# Nanobody mutations against a DNA binding HTH domain-containing protein

The target is a DNA binding HTH domain-containing protein from Sorangium cellulosum.

Target sequence: MAAESDGAACAAPPAEAPTPQPGADAMARLRQEMKALERQRVVEALEQSAGNQTRAAKLLGISLRTLINRIDEYGIPRPRKRMS

Starting nanobody, numbered sequentially along the chain: QVQLQESGGGLVQAGGSLRLSCAASGGTSNIRAMAWFRQAPGKAREFAAGILVDFGITDYEDSVKGRFTISRDNAKNTMYLQMNSLKPEDTAVYYCAAIGADYDSSGYRPYDFDYWGKGTQVTVSS

Folding the sequences together gives this model.
């Protein structure tokens, strides 16, 4: 065989020690950066909307469901209503 | 499952331009971020440019700032990388990547998913 190009069959079983996963490590970094940037933007929108989630979602250009999911995902504190 | 298909790679002379496209299909409403990575021969795959889907926030590796522009057409679920002022060191396989989340029936507990395209070759001749 002059060409060692094969489709996907060349190394079917991963029997050797785990190779470094540069794509996996890079993707993990991207995920962390995404979360930090999204979290900051959500906090800013909530502050601009005085805690009103419907207005914050409109400022962000996303659905209210998406905003609520992000608030819970990022652990953004919800103000306790009526502490006194 | 999300599928990513790159296109637009090829051979170009230094100083030239190319525009890469990455079309996403399948469960694309779950995509949170998309990015271009590149892998030069004998080197690790490295981040080049990324975009957050919901907020449109972009980020670039320092060596491509000012020359590359990432954008996304939300209606077509397609990401683009406009590469200008190309240099021989930009020669690499360029991979489209996406981060997705999937929510269970309770409406919470996203599943983070990583998706990769097969790559498209960009070759910049001196």

All structures and binding outcomes here are predictions from a modelled interface, not measurements.

## Candidate 1: I99R

Binder I99, in CDR3, rests against the target's helical residues M27, L30 and R31. With arginine here, the candidate ranks worse. The model cannot place it reliably, perhaps because a positive charge suits neither the two hydrophobic residues nor R31.

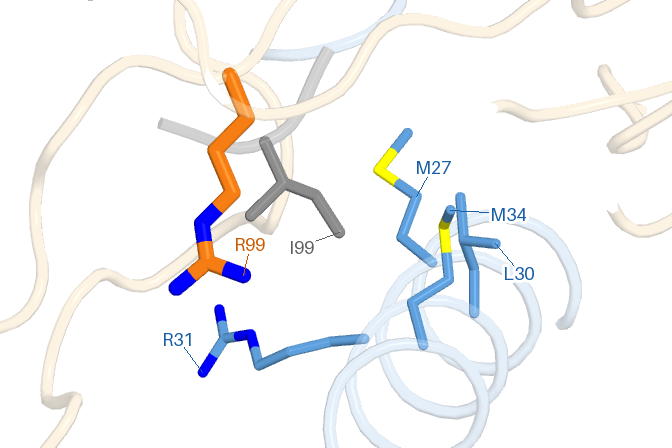
I99R beside target M27, L30, R31 and M34, with the old side chain gray, the new one orange and the target blue. Only one of the repeated predictions is pictured each time, with dashes for its possible hydrogen bonds; a bond that most other predictions lack is treated as absent in the text.

## Candidate 2: Y108R

Binder Y108, in CDR3, only grazes target D72. The modelled interface improves, and Y108R enters the parent sequence. R108 finds no lasting partner, but binder framework residue F47 now meets target L30, so the benefit may be indirect.

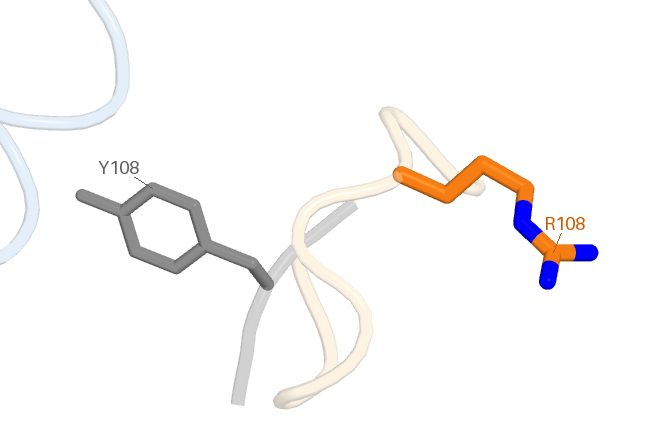
Y108R, with the old binder overlaid on the new pose.

## Candidate 3: R32K

In CDR1, binder R32 forms salt bridges with target E38 and E73, hydrogen-bonds to Y74, and lies against M34 and the like-charged R70. Lysine is expected to reduce affinity sharply, and the binding geometry becomes uncertain. Charge alone is evidently insufficient: arginine's broad guanidinium group can probably engage several partners in a way that lysine's amine cannot.

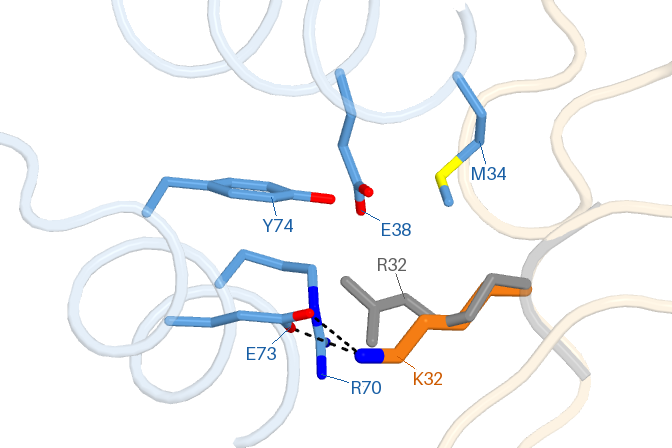
R32K among target M34, E38, R70, E73 and Y74.

## Candidate 4: R32K + F113L + Y115I

Binder R32 holds its polar network, while F113 and Y115 in CDR3 brush target R31 and M27, respectively. The candidate ranks far worse, with no dependable placement. R32K alone does similar damage, so the other mutations cannot be judged.

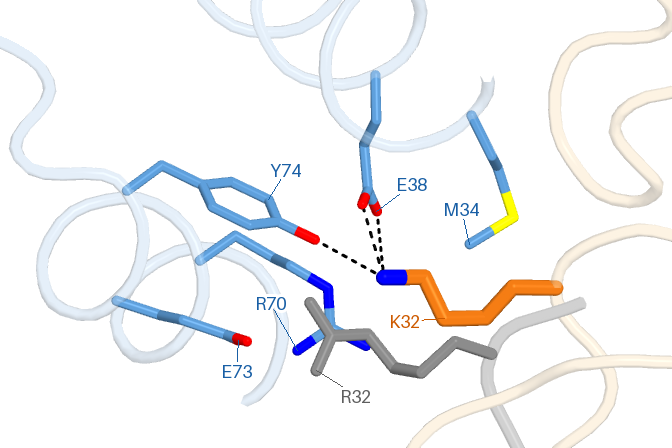
R32K with target M34, E38, R70, E73 and Y74.

## Candidate 5: D54V + A97F + A98I

Binder D54, in CDR2, forms a salt bridge with target R70. In CDR3, A97 contacts target M27 and A98 skims it. By the model, this combination is much less likely to bind, and its orientation is unresolved. The lost charge pair or crowding near M27 could be responsible.

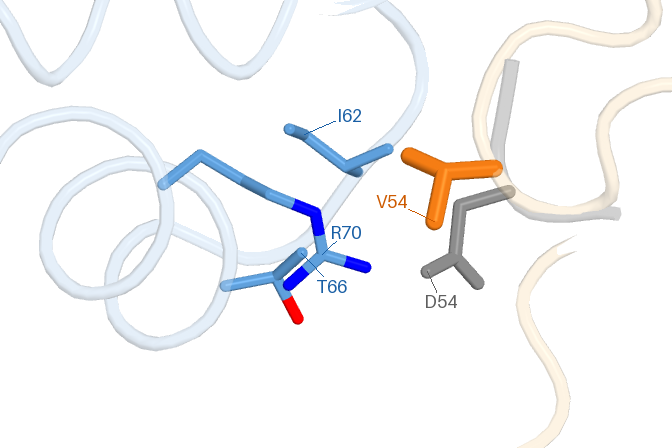
D54V overlaid on the earlier pose, near target I62, T66 and R70.

## Candidate 6: I99L

Leucine replaces its isomer, binder I99, against target M27, L30 and R31. The modelled interface deteriorates severely, leaving no trustworthy arrangement. Since size and hydrophobicity hardly change, the site probably depends on isoleucine's beta-branched shape.

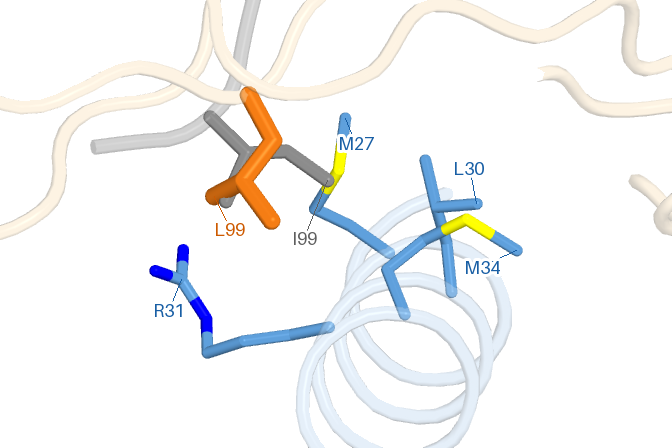
I99L facing target M27, L30, R31 and M34.

## Candidate 7: R32I + A97V + D114E

Binder R32 bridges target E38 and E73, while A97 and D114 in CDR3 both touch target M27. The set is computed to be strongly unfavorable, and no clear complex emerges. Isoleucine cannot make R32's polar bonds, a plausible cause, although the other mutations may contribute.

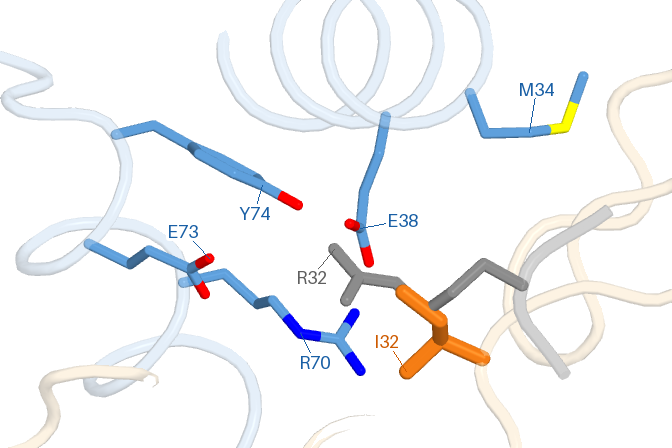
R32I beside target M34, E38, R70, E73 and Y74.

## Candidate 8: Y103R

In the parent sequence, binder Y103 of CDR3 leans on target E73 and hydrogen-bonds to it. Arginine is expected to enhance affinity and is carried forward. R103 has no persistent target contact, so the contacts do not explain the gain.

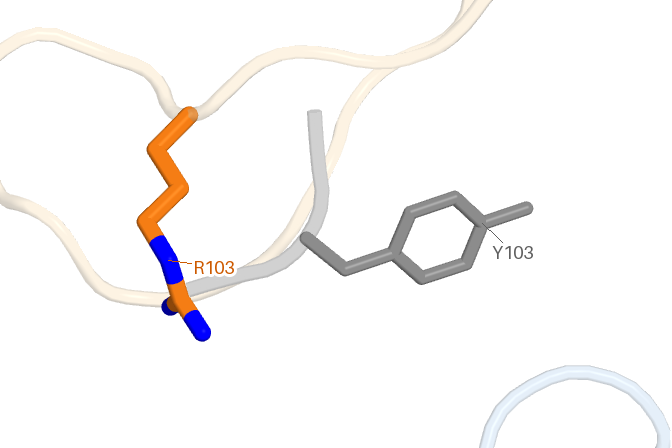
Y103R, with the old binder superposed on the new pose.

## Candidate 9: F55W + I57S + I99N

Binder F55, in CDR2, nestles among target E38, R41, V42, L60, I62 and R70. Nearby I57 touches target L37 and R41, and I99 covers M27, L30, R31 and M34. This candidate ranks much worse and cannot be positioned with confidence. Tryptophan may overfill its site, while serine and asparagine give up hydrophobic surface; their effects cannot be separated.

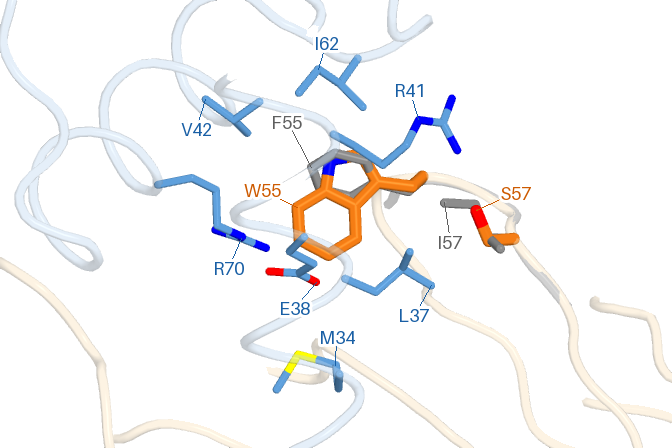
F55W + I57S overlaid on the earlier pose, with target L37, E38, R41, V42, I62 and R70.

## Candidate 10: R103Y + F113Y + D114G

Binder R103 and F113 have no regular target partners, and D114 lies against target M27. The combination is computed to be favorable and joins the parent sequence, undoing Y103R.

Y103 now grazes target R70, Y113 makes no consistent contact, and G114 only skims M27. Elsewhere, binder framework residue W116 gains target A26, while A97 loses M27. Glycine may let the end of CDR3 settle differently, but no single mutation can be credited.

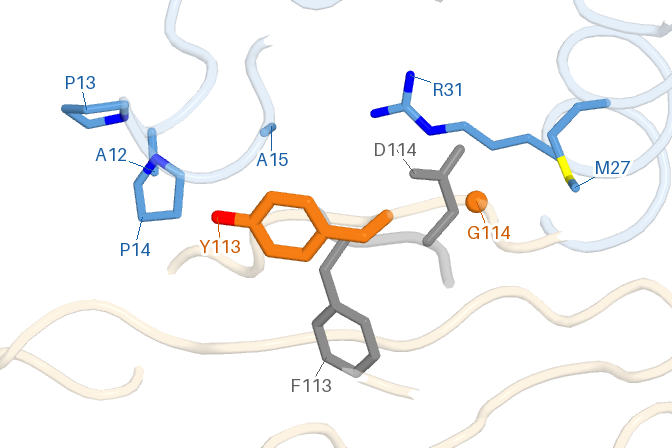
F113Y + D114G near target A12 to A15, M27 and R31.

## Candidate 11: D54Y + I99Q + Y111K

Binder D54 pairs with target R70, I99 sits on the patch around M27 and L30, and Y111 in CDR3 has no stable partner. Binding becomes far less likely in the model, which finds no convincing placement. Losing both a salt bridge and isoleucine's fit could account for this.

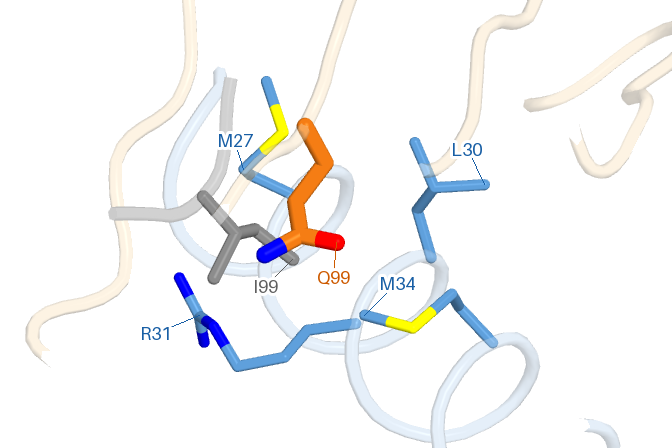
I99Q beside target M27, L30, R31 and M34.

## Candidate 12: L52R

Binder L52, in CDR2, makes hydrophobic contact with target M34 and L37. Arginine is computed to be highly unfavorable, and the docking becomes unreliable. It probably forces a long, charged group onto a nonpolar stretch of helix.

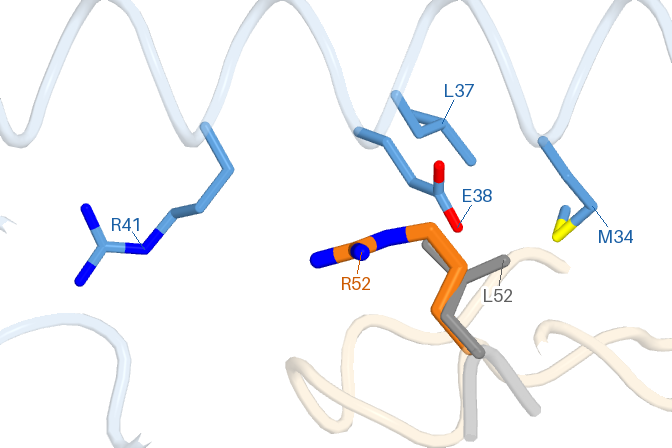
L52R facing target M34, L37, E38 and R41.

## Candidate 13: D102E

Binder D102, in CDR3, has no sustained contact with the target. Glutamate leaves the ranking essentially unchanged, and the parent sequence stays as it is. E102 also lacks a partner, so the extra methylene seems to matter little.

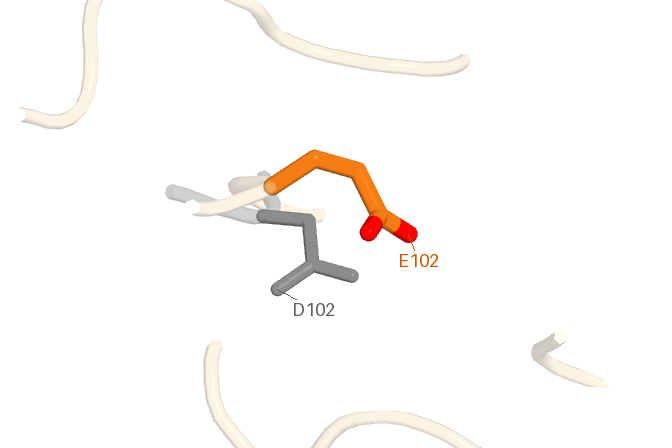
Close-up of D102E in the binder.

## Candidate 14: D59G + G100K + D102E

Binder D59, in CDR2, sits near the like-charged target E33, while G100 and D102 in CDR3 make no steady contacts. The modelled interface improves, and all three mutations are kept.

None of the new residues holds onto the target. However, binder D54 gains contact with target T66, binder D112 gains a backbone hydrogen bond to target R31, and binder R32 approaches the like-charged target K35. Relief of repulsion from E33 is a plausible benefit. D102E is neutral alone, but the roles of D59G and G100K remain entangled.

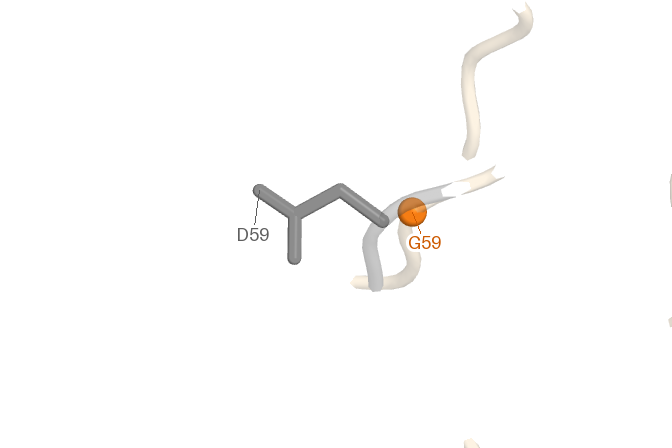
Close-up of D59G in the binder.

## Candidate 15: Y113W

Binder Y113 now lightly touches target R31. Tryptophan is expected to reduce affinity greatly, and the model settles on no reliable complex. So faint a contact explains little, though the larger ring might disturb CDR3.

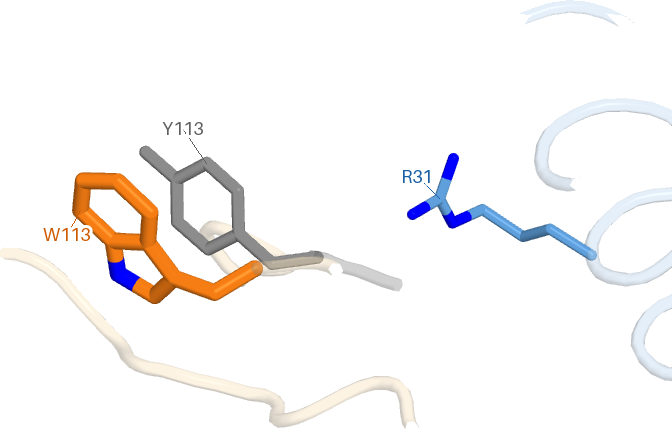
Y113W near target R31.

## Candidate 16: R32Q + L52F + I99R

Binder R32 links target E38, E73 and Y74, and L52 and I99 cover the helix between M27 and L37. With all three replaced, the modelled interface deteriorates drastically and its geometry is doubtful. Glutamine cannot form salt bridges, and I99R is already unfavorable alone, so L52F cannot be assessed.

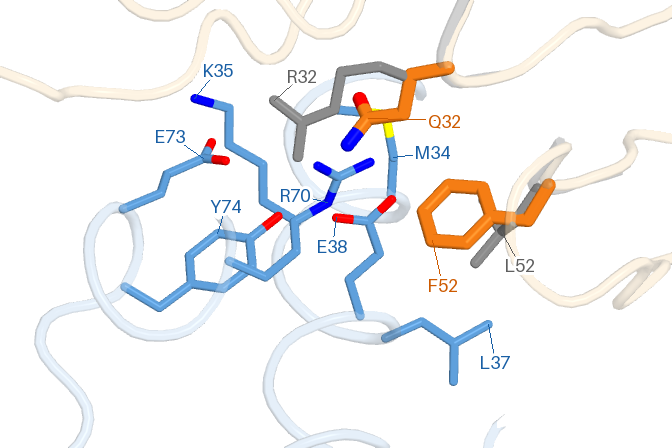
R32Q + L52F overlaid on the earlier pose, with target M34, L37, E38, R70, E73 and Y74.

## Candidate 17: R32S + I57E + I99V

Binder R32 pairs with target E38 and E73, I57 rests on R41, and I99 contacts M27, L30, R31 and M34. The candidate ranks far below the parent sequence, without a credible placement. Serine presumably cannot span R32's partners, and valine keeps the beta branch but fills less space. Any attraction between E57 and target R41 does not compensate.

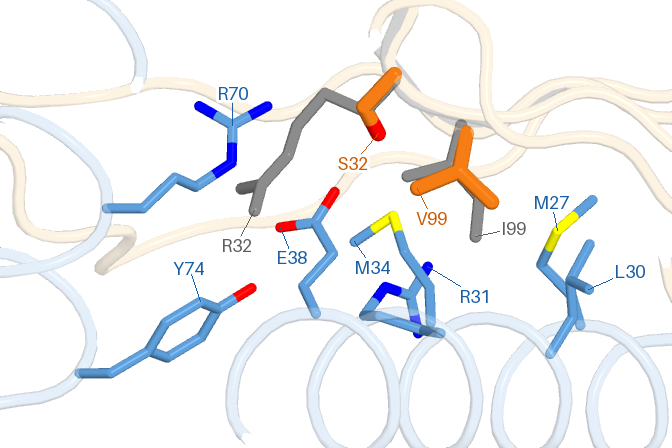
R32S + I99V overlaid on the earlier pose, with target M27, L30, M34, E38, R70 and Y74.

## The resulting design

Candidate 14 is the best overall, carrying D59G + G100K + D102E + Y108R + F113Y + D114G. It ranks far better than the start, and its interface is predicted with confidence.

Final sequence: QVQLQESGGGLVQAGGSLRLSCAASGGTSNIRAMAWFRQAPGKAREFAAGILVDFGITGYEDSVKGRFTISRDNAKNTMYLQMNSLKPEDTAVYYCAAIKAEYDSSGRRPYDYGYWGKGTQVTVSS

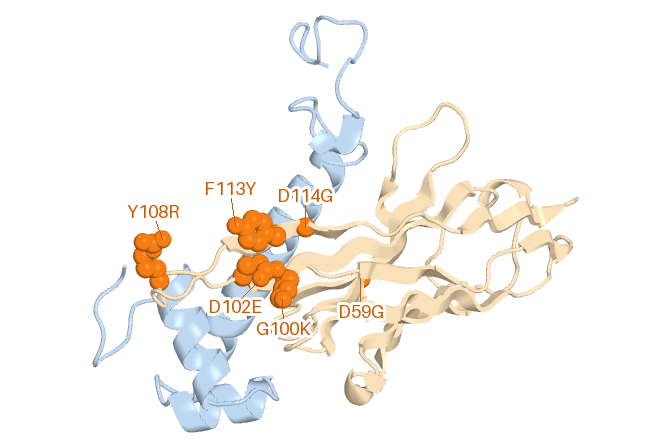
The final complex, with the target pale blue, the binder pale orange and side chains that differ from the start as orange spheres.

## What this target wants from a binder

The predictions favor nonpolar coverage of the target helix from A26 to L37. Binder 99 prefers isoleucine, even over leucine, and leucine suits position 52. A33, A35 and framework residues F37, F47 and W116 extend this surface. Binder F55 supplies an aromatic ring against target V42, L60 and I62, with I57 against R41, although neither is tested alone.

Among polar contacts, the model favors arginine at binder 32, reaching target E38, E73 and Y74; every candidate replacing it ranks far worse. The best design also keeps acidic side chains at 54 and 112, opposite target R70 and K35.

The predictions argue against charge at 52 or 99, tryptophan at 113 and, more tentatively, an acid facing target E33. The computed gains come from mutating peripheral CDR positions while leaving the central contacts intact.